Client: Which surface does my antibody Fv cover on this DUF4242 domain-containing protein from Gammaproteobacteria?

Target: MPQFLIEREIAGVGSQSPESLQAMACKAFEQLHDPARHIEWLYSYVTENKTYCVYLAPDEEVLRQRSQAAGFPVARVSEVTSMLEPSAAVNGG

Starting design: VH: EVQLVESGGGLIQPGGSLRLSCAASGLRHPNLTMSWVRQAPGKGLEWVSVIHNAVSTYYADSVKGRFTISRDNSKNTLYLQMNSLRAEDTAVYYCARDFGEDNSWGQGTLVTVSS VL: DIQMTQSPSSLSASVGDRVTITCQASQDIDFSLNWYQQKPGKAPKLLIYDADKLHTGVPSRFSGSGSGTDFTFTISSLQPEDIATYYCQQITKKSYTFGQGTRLEIK

The two are predicted to dock like this:
Amino acid sequence: MPQFLIEREIAGVGSQSPESLQAMACKAFEQLHDPARHIEWLYSYVTENKTYCVYLAPDEEVLRQRSQAAGFPVARVSEVTSMLEPSAAVNGG
Amino acid sequence: EVQLVESGGGLIQPGGSLRLSCAASGLRHPNLTMSWVRQAPGKGLEWVSVIHNAVSTYYADSVKGRFTISRDNSKNTLYLQMNSLRAEDTAVYYCARDFGEDNSWGQGTLVTVSS
Amino acid sequence: DIQMTQSPSSLSASVGDRVTITCQASQDIDFSLNWYQQKPGKAPKLLIYDADKLHTGVPSRFSGSGSGTDFTFTISSLQPEDIATYYCQQITKKSYTFGQGTRLEIK
Repeated sequence: MPQFLIEREIAGVGSQSPESLQAMACKAFEQLHDPARHIEWLYSYVTENKTYCVYLAPDEEVLRQRSQAAGFPVARVSEVTSMLEPSAAVNGG
Repeated sequence: EVQLVESGGGLIQPGGSLRLSCAASGLRHPNLTMSWVRQAPGKGLEWVSVIHNAVSTYYADSVKGRFTISRDNSKNTLYLQMNSLRAEDTAVYYCARDFGEDNSWGQGTLVTVSS
Repeated sequence: DIQMTQSPSSLSASVGDRVTITCQASQDIDFSLNWYQQKPGKAPKLLIYDADKLHTGVPSRFSGSGSGTDFTFTISSLQPEDIATYYCQQITKKSYTFGQGTRLEIK
């Protein structure tokens, strides 16, 4: 199952209250996480004005369509091909 | 290849508590959707519980309020805490990665609830 | 919970026969339905996902169809190794409910 990173520009998201972030998470889970369409929301990083959301999904277009329907901005969607970790700098990890 | 191994089954008296574990290997991601399914001897499959991501949990009506699904991503382990056990909870308990084509099952662990 | 009604509960057929098992959901589940085969003493094996998609390595004599609430599972030509119990399963965010099962035997 392909892995995607979604960048969302959300002004001031890093200083929103826990209640506001929880409401956003509930909406993302309701609108995007979908076992029937094989869409899994794994987690998101929240920074000052952006979120970086990690999903498994069959393709990029379904994530764009669901994000648009949910009213979530999409600045970029990138397919994740690998994870580079500090162990890669050590011979045989 | 995903491998799932359940443990923690055994004989327990009605009203007792038991915690099942499911050790997972070969999972490529944290927070994958995982489920518990049980099968009473000679009976059909019964879905018990599902966990999505770190915290989103759902339960069959027959276990709601008594069972708690949880996970520890650092150990790649799924748990089922079973409280207030009843005779009708006697079953083989399976953990499963059951998500579209991504499908793996453990061998099951037997829980027997009897006096 | 979504209720899944599977029929028949048991079925006896001859090698080479076409076998049909049906499953009805208590509400619209679109295509979110799996078919499993379970042999005695074994964990269930996925045959069909998304109502009509054959899981990797599953023989082409197995097929599924339907959407919404009414689903059909077919074995086009029954083989001796197909003796098992078959289950449908719905998949939603809130539940992963199974049908009651169909025990298939060879005459």

Consultant: It covers a helix, the following loop and neighbouring strands. Numbering is sequential along each chain. Every structure here is computed, as is every verdict on whether binding rises, falls or holds.

Client: Could VH H29Y with VH S56Y cost the binder some grip?

Consultant: No, the predicted grip tightens, making this the working design. VH Tyr29 lies against the target's Gln3, Leu42 and Leu56, as histidine does, and VH Tyr56 keeps serine's contact with target Phe29. Larger rings may bury more hydrophobic surface. VH Asn53 also gains a hydrogen bond to the target's Trp41 backbone.

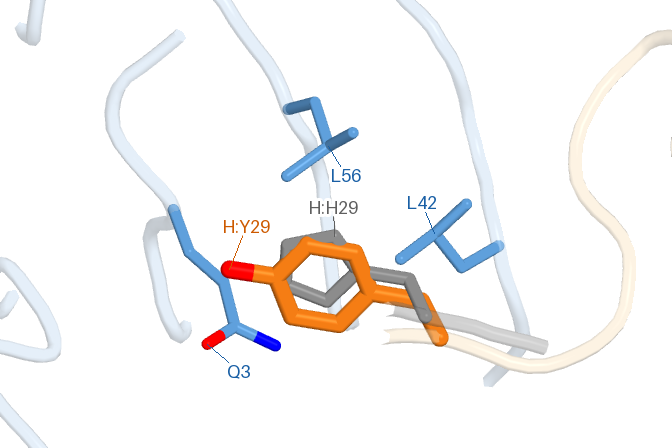
VH H29Y beside Gln3, Leu42 and Leu56, with the old side chain gray, the new orange and target residues blue. In every panel, a dashed line is a polar contact in that particular model; a bond that most other predictions lack is treated as absent in the text.

Client: Are VH P30F, N53W and Y56H gain-of-affinity substitutions together?

Consultant: No, predicted affinity falls sharply. VH Phe30 loses proline's contact with target Tyr43, and VH Trp53 only grazes the target, giving up the Trp41 bond. VH His56 still meets target Phe29.

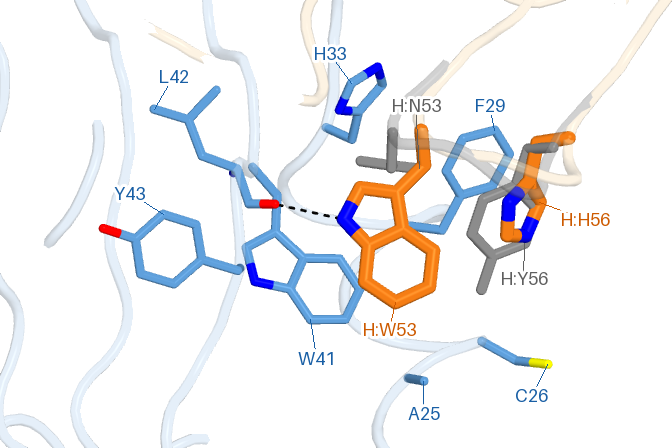
VH N53W and Y56H near target Phe29, His33 and Trp41.

Client: Do VH Y29L, N53L and Y56L improve complementarity?

Consultant: No, modelled binding is much worse. VH Leu29 leaves tyrosine's patch, and VH Leu53 touches target Trp41 without hydrogen bonding. VH Leu56 still reaches target Phe29, but VH Tyr58 no longer does. Hydrophobicity alone seems insufficient.

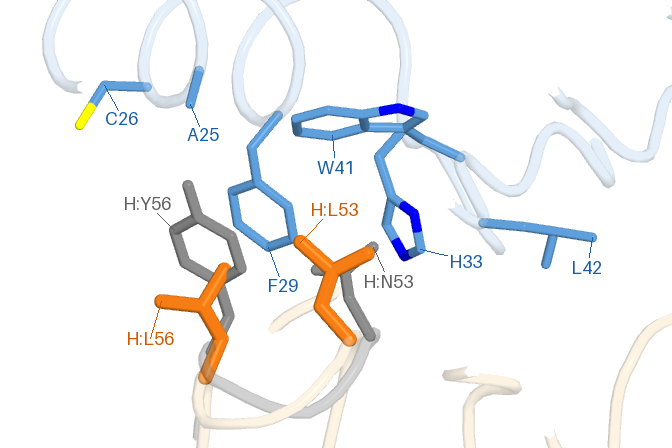
VH N53L and Y56L near target Phe29 and Trp41.

Client: Is VH N31F and N53Y with VL I91L a gain or a loss?

Consultant: A predicted wash, with a shifted pose. VH Phe31 trades a backbone hydrogen bond for packing at target Leu42. VH Tyr53 keeps the Trp41 bond and adds the target's Phe29 and His33, while VL Leu91 moves from target Pro35 to Ala36. Gains and losses may cancel.

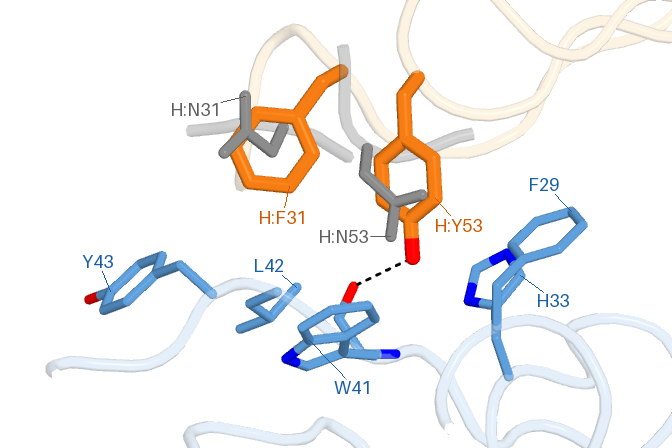
VH N53Y and N31F near target His33, Trp41 and Leu42.

Client: Do VH Y29H and Y56S with VL T92S improve on the working design?

Consultant: No, a predicted step backward. The restored VH residues keep the same partners, but VH Asn53 loses its Trp41 bond. VL position 92 only brushes target Pro35 either way, so the tyrosines are probably missed.

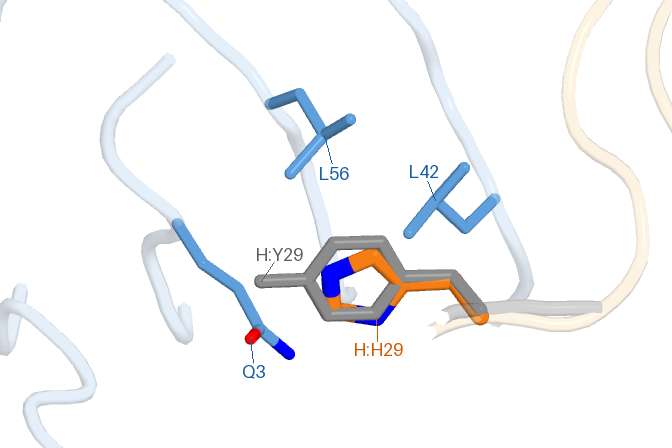
VH Y29H beside target Gln3, Leu42 and Leu56.

Client: Sort VH N103D: stronger binder, weaker binder or no change.

Consultant: Weaker, by prediction. Neither side chain steadily touches the target, so the effect looks indirect. VL Asp50 loses its hydrogen bond to target His38 and pairs with Arg37, though the contacts leave the cause unclear.

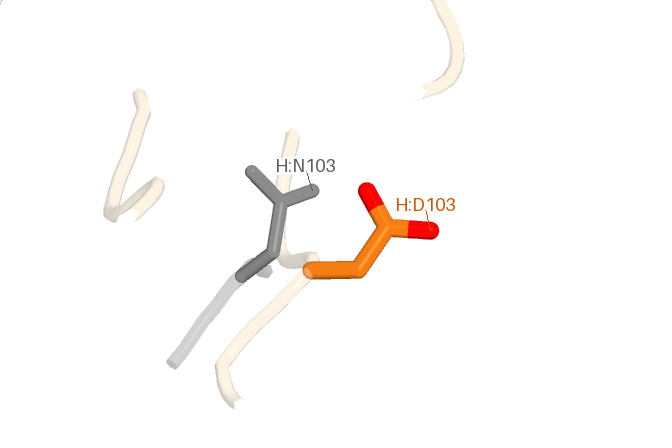
VH N103D, with no target residue close enough to draw.

Client: Could VH L32F with VL I91S loosen the grip?

Consultant: Yes, greatly, in the prediction. VH Phe32 reaches target Leu56, which leucine only skims, but VL Ser91 loses isoleucine's contact with target Pro35. Either crowding or lost nonpolar cover could be responsible.

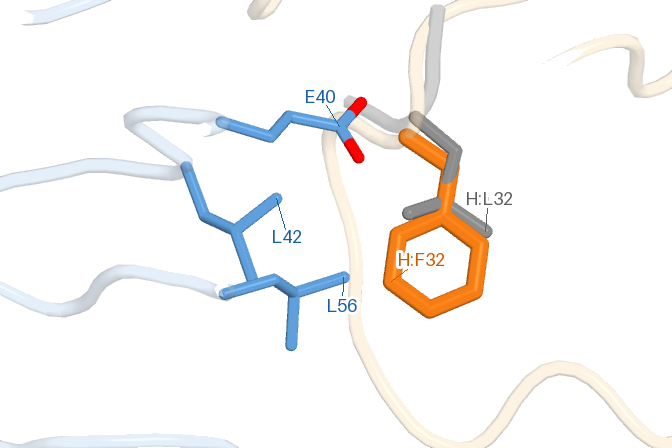
VH L32F near target Glu40, Leu42 and Leu56.

Client: Does VH Y29D with VL Y96I raise affinity?

Consultant: No, predicted affinity is about unchanged. Of tyrosine's partners, VH Asp29 retains only target Leu42, and VL Ile96 loses a faint touch on target Pro35. VH Leu32 and His52 pick up the target's Leu56 and Pro35 respectively, perhaps compensating.

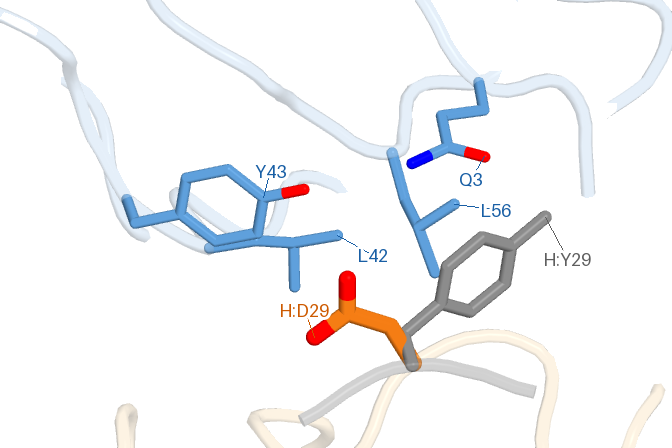
VH Y29D near target Gln3, Leu42 and Leu56.

Client: Does VH R97M improve the fit?

Consultant: No, computed binding worsens. VH Arg97 forms a salt bridge with target Glu40, whereas neutral methionine makes no lasting contact. That carboxylate apparently wants a positive partner.

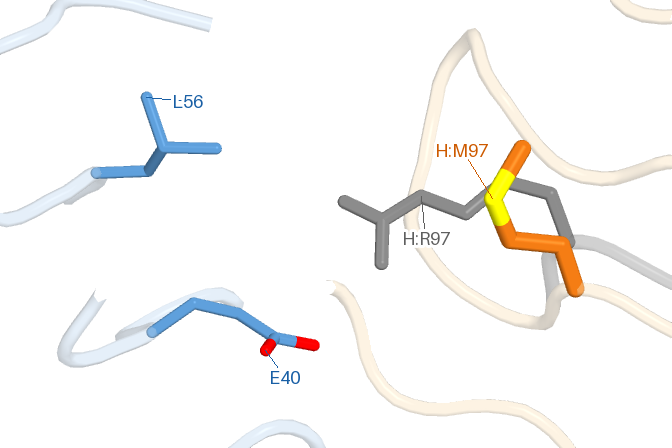
VH R97M near target Glu40 and Leu56.

Client: Gain or loss for VH N31S with VL D30E and T92S?

Consultant: A predicted loss. VH Ser31 keeps the bond to the target's Leu42 backbone, VL Glu30 keeps the salt bridge to target Arg37, and VL Ser92 stays marginal. VH Pro30 slips off target Tyr43, but the contacts explain little else.

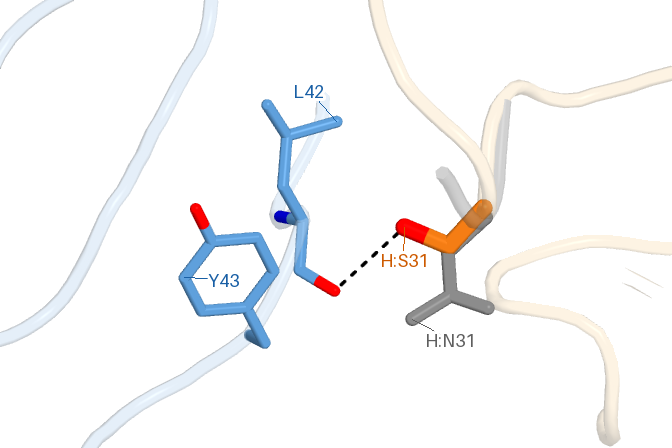
VH N31S beside target Leu42 and Tyr43.

Client: Is VH L32P an improvement on the working design?

Consultant: Yes, a predicted improvement, and it carries forward. Like leucine, proline hardly meets the target, so it may act by shaping CDR-H1. VH Phe99 shifts from the target's Pro35 to Met1 and Leu56, and VH Asp102 bonds to the Met1 backbone, although VH Asn53 loses its Trp41 bond.

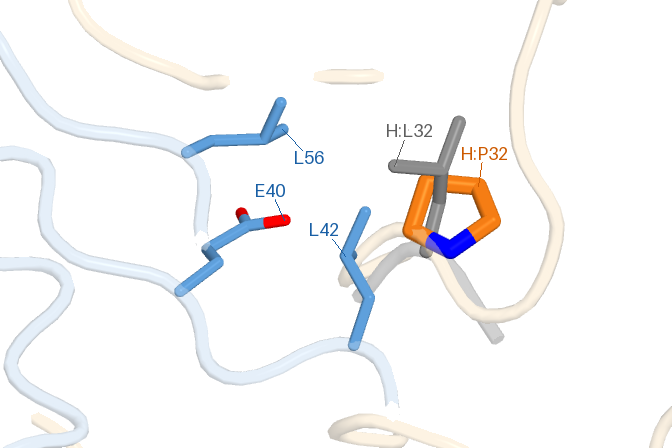
VH L32P near target Glu40, Leu42 and Leu56.

Client: Stronger, weaker or unchanged with VL D30Y?

Consultant: Weaker, as modelled. Tyrosine rests against target Arg37 but cannot form aspartate's salt bridge, suggesting that charge matters more than bulk here.

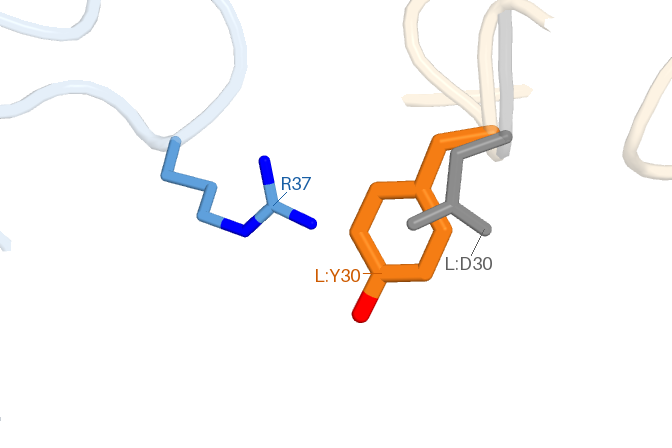
VL D30Y beside target Arg37.

Client: Could VL D50F and K93F cost some grip?

Consultant: Yes, the predicted loss is large, and the complex cannot be placed reliably, leaving the new contacts unknown. In the working design, VL Asp50 hydrogen bonds to target His38, and VL Lys93 to the target's backbone at Phe29, Glu30 and His33. Lysine suits the exposed carbonyls at a helix end, and phenylalanine can replace neither residue's bonds.

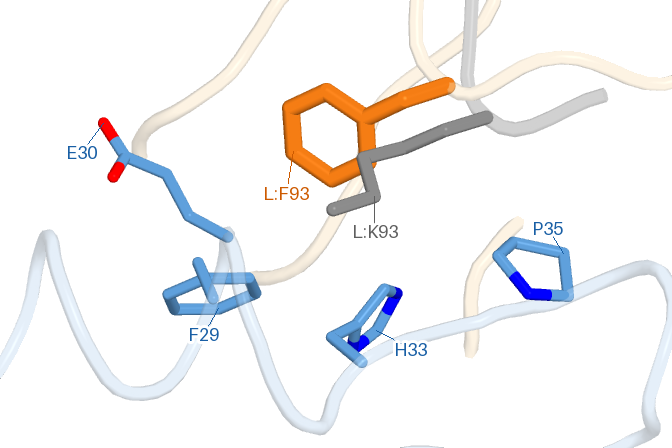
VL K93F near target Phe29, Glu30, His33 and Pro35.

Client: Do VH T33S, H52Y and Y56S gain affinity?

Consultant: No, they reduce predicted affinity. VH Ser33 still bonds to target Glu40, and VH Tyr52 adds packing against target Pro35, but both positions lose their hydrogen bonds to target His33. VH Ser56 also offers target Phe29 less surface.

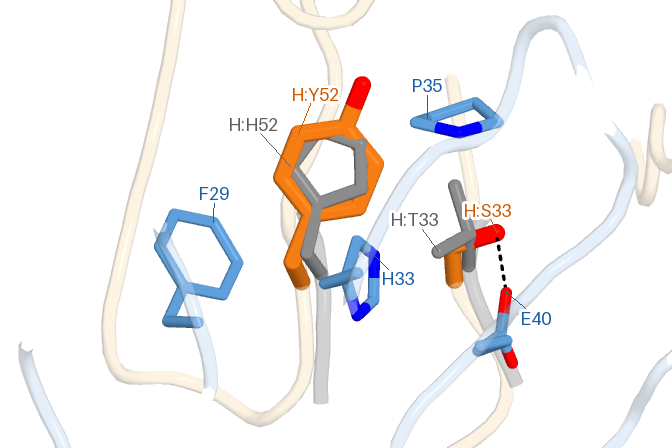
VH H52Y and T33S near target Phe29, His33, Pro35 and Glu40.

Client: Does VH H52Y with VL D50H improve complementarity?

Consultant: No, modelled binding worsens greatly. VH Tyr52 and VL His50 still touch the target's His33 and His38 respectively, but without the hydrogen bonds. VH Asn31 also leaves target Leu42. Packing seems a poor replacement for these polar pairings.

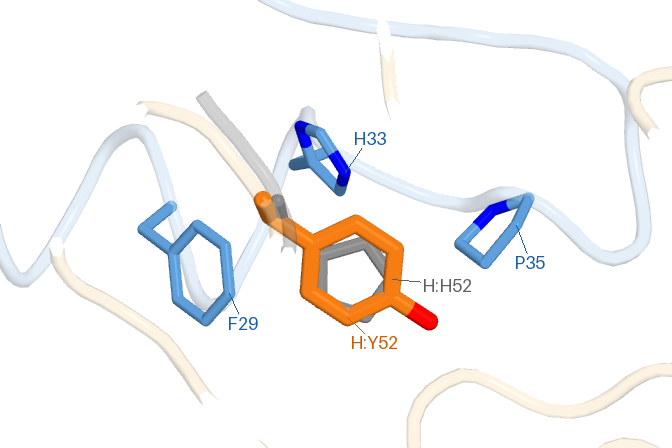
VH H52Y near target Phe29, His33 and Pro35.

Client: Would you call VH F99T a gain or a loss?

Consultant: Seemingly neither, in the prediction. Phenylalanine contacts the target's Met1, His38, Glu40 and Leu56, while threonine merely skims His38 and Glu40. The ring may contribute little at this partly polar site, or VH Asn53's regained Trp41 bond may compensate.

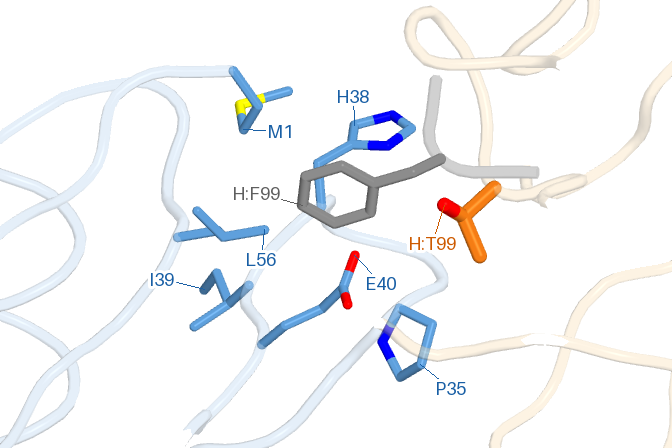
VH F99T near target Met1, His38, Glu40 and Leu56.

Client: Do VH D98L and F99R with VL Y96F beat the working design?

Consultant: Yes, a predicted improvement, and all three are kept. VH Arg99 retains phenylalanine's partners, adding a salt bridge to target Glu40 and a hydrogen bond to the His38 backbone. VL Phe96 settles against target Pro35, which tyrosine only brushes, and VH position 98 makes no steady contact either way. Arginine is a plausible contributor, but is not isolated.

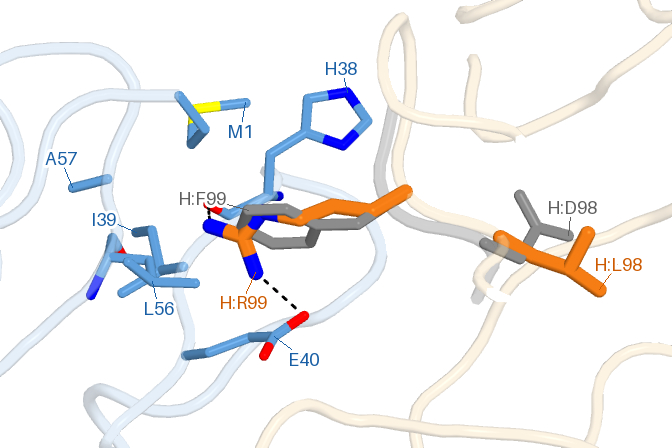
VH F99R and D98L near target Met1, His38, Glu40 and Leu56.

Client: Which bin takes VH T33I and Y58I with VL S32D?

Consultant: Much weaker, by prediction. VH Ile33 keeps its backbone bond to target Glu40 and adds packing, while VH Ile58 loses a faint touch on target Phe29. VL Asp32 gains a salt bridge to target Arg37. VH Asn31 and His52 lose packing, so isoleucine may crowd its neighbours, but the contacts do not settle it.

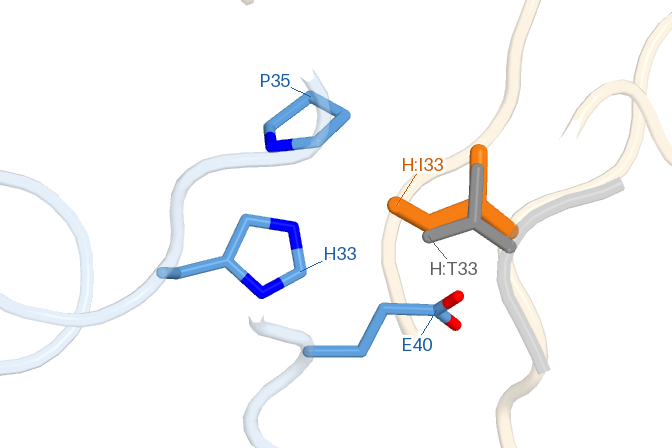
VH T33I near target His33, Pro35 and Glu40.

Client: Which design is best overall?

Consultant: The one carrying VH H29Y, L32P, S56Y, D98L and F99R with VL Y96F. It is predicted to bind far better than the start, with a confidently modelled interface.

Final design: VH: EVQLVESGGGLIQPGGSLRLSCAASGLRYPNPTMSWVRQAPGKGLEWVSVIHNAVYTYYADSVKGRFTISRDNSKNTLYLQMNSLRAEDTAVYYCARLRGEDNSWGQGTLVTVSS VL: DIQMTQSPSSLSASVGDRVTITCQASQDIDFSLNWYQQKPGKAPKLLIYDADKLHTGVPSRFSGSGSGTDFTFTISSLQPEDIATYYCQQITKKSFTFGQGTRLEIK

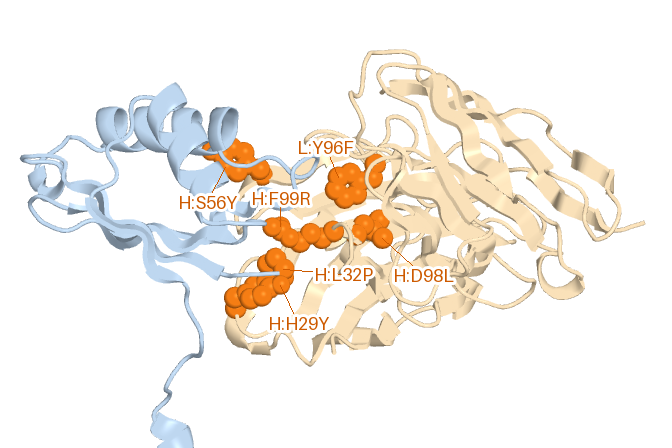
The final complex, with the target pale blue, the binder pale orange and changed side chains as orange spheres.

Client: So what does this target want?

Consultant: The predictions favor matched charges: VH Arg97 at target Glu40, probably helped by VH Arg99, and VL Asp30 at target Arg37. They also favor VH Pro32, apparently for loop shape.

With less certainty, since these positions change in groups, they favor hydrogen bonding from VH His52 to target His33, VL Asp50 to target His38 and VL Lys93 to the helix end. The same goes for VH Tyr29 over the target's Leu42 and Leu56, VH Tyr56 against target Phe29, and nonpolar VL Ile91 and Phe96 around target Pro35.

They argue against neutralizing those salt bridges, replacing those hydrogen bonds with packing alone, or putting aspartate at VH position 103.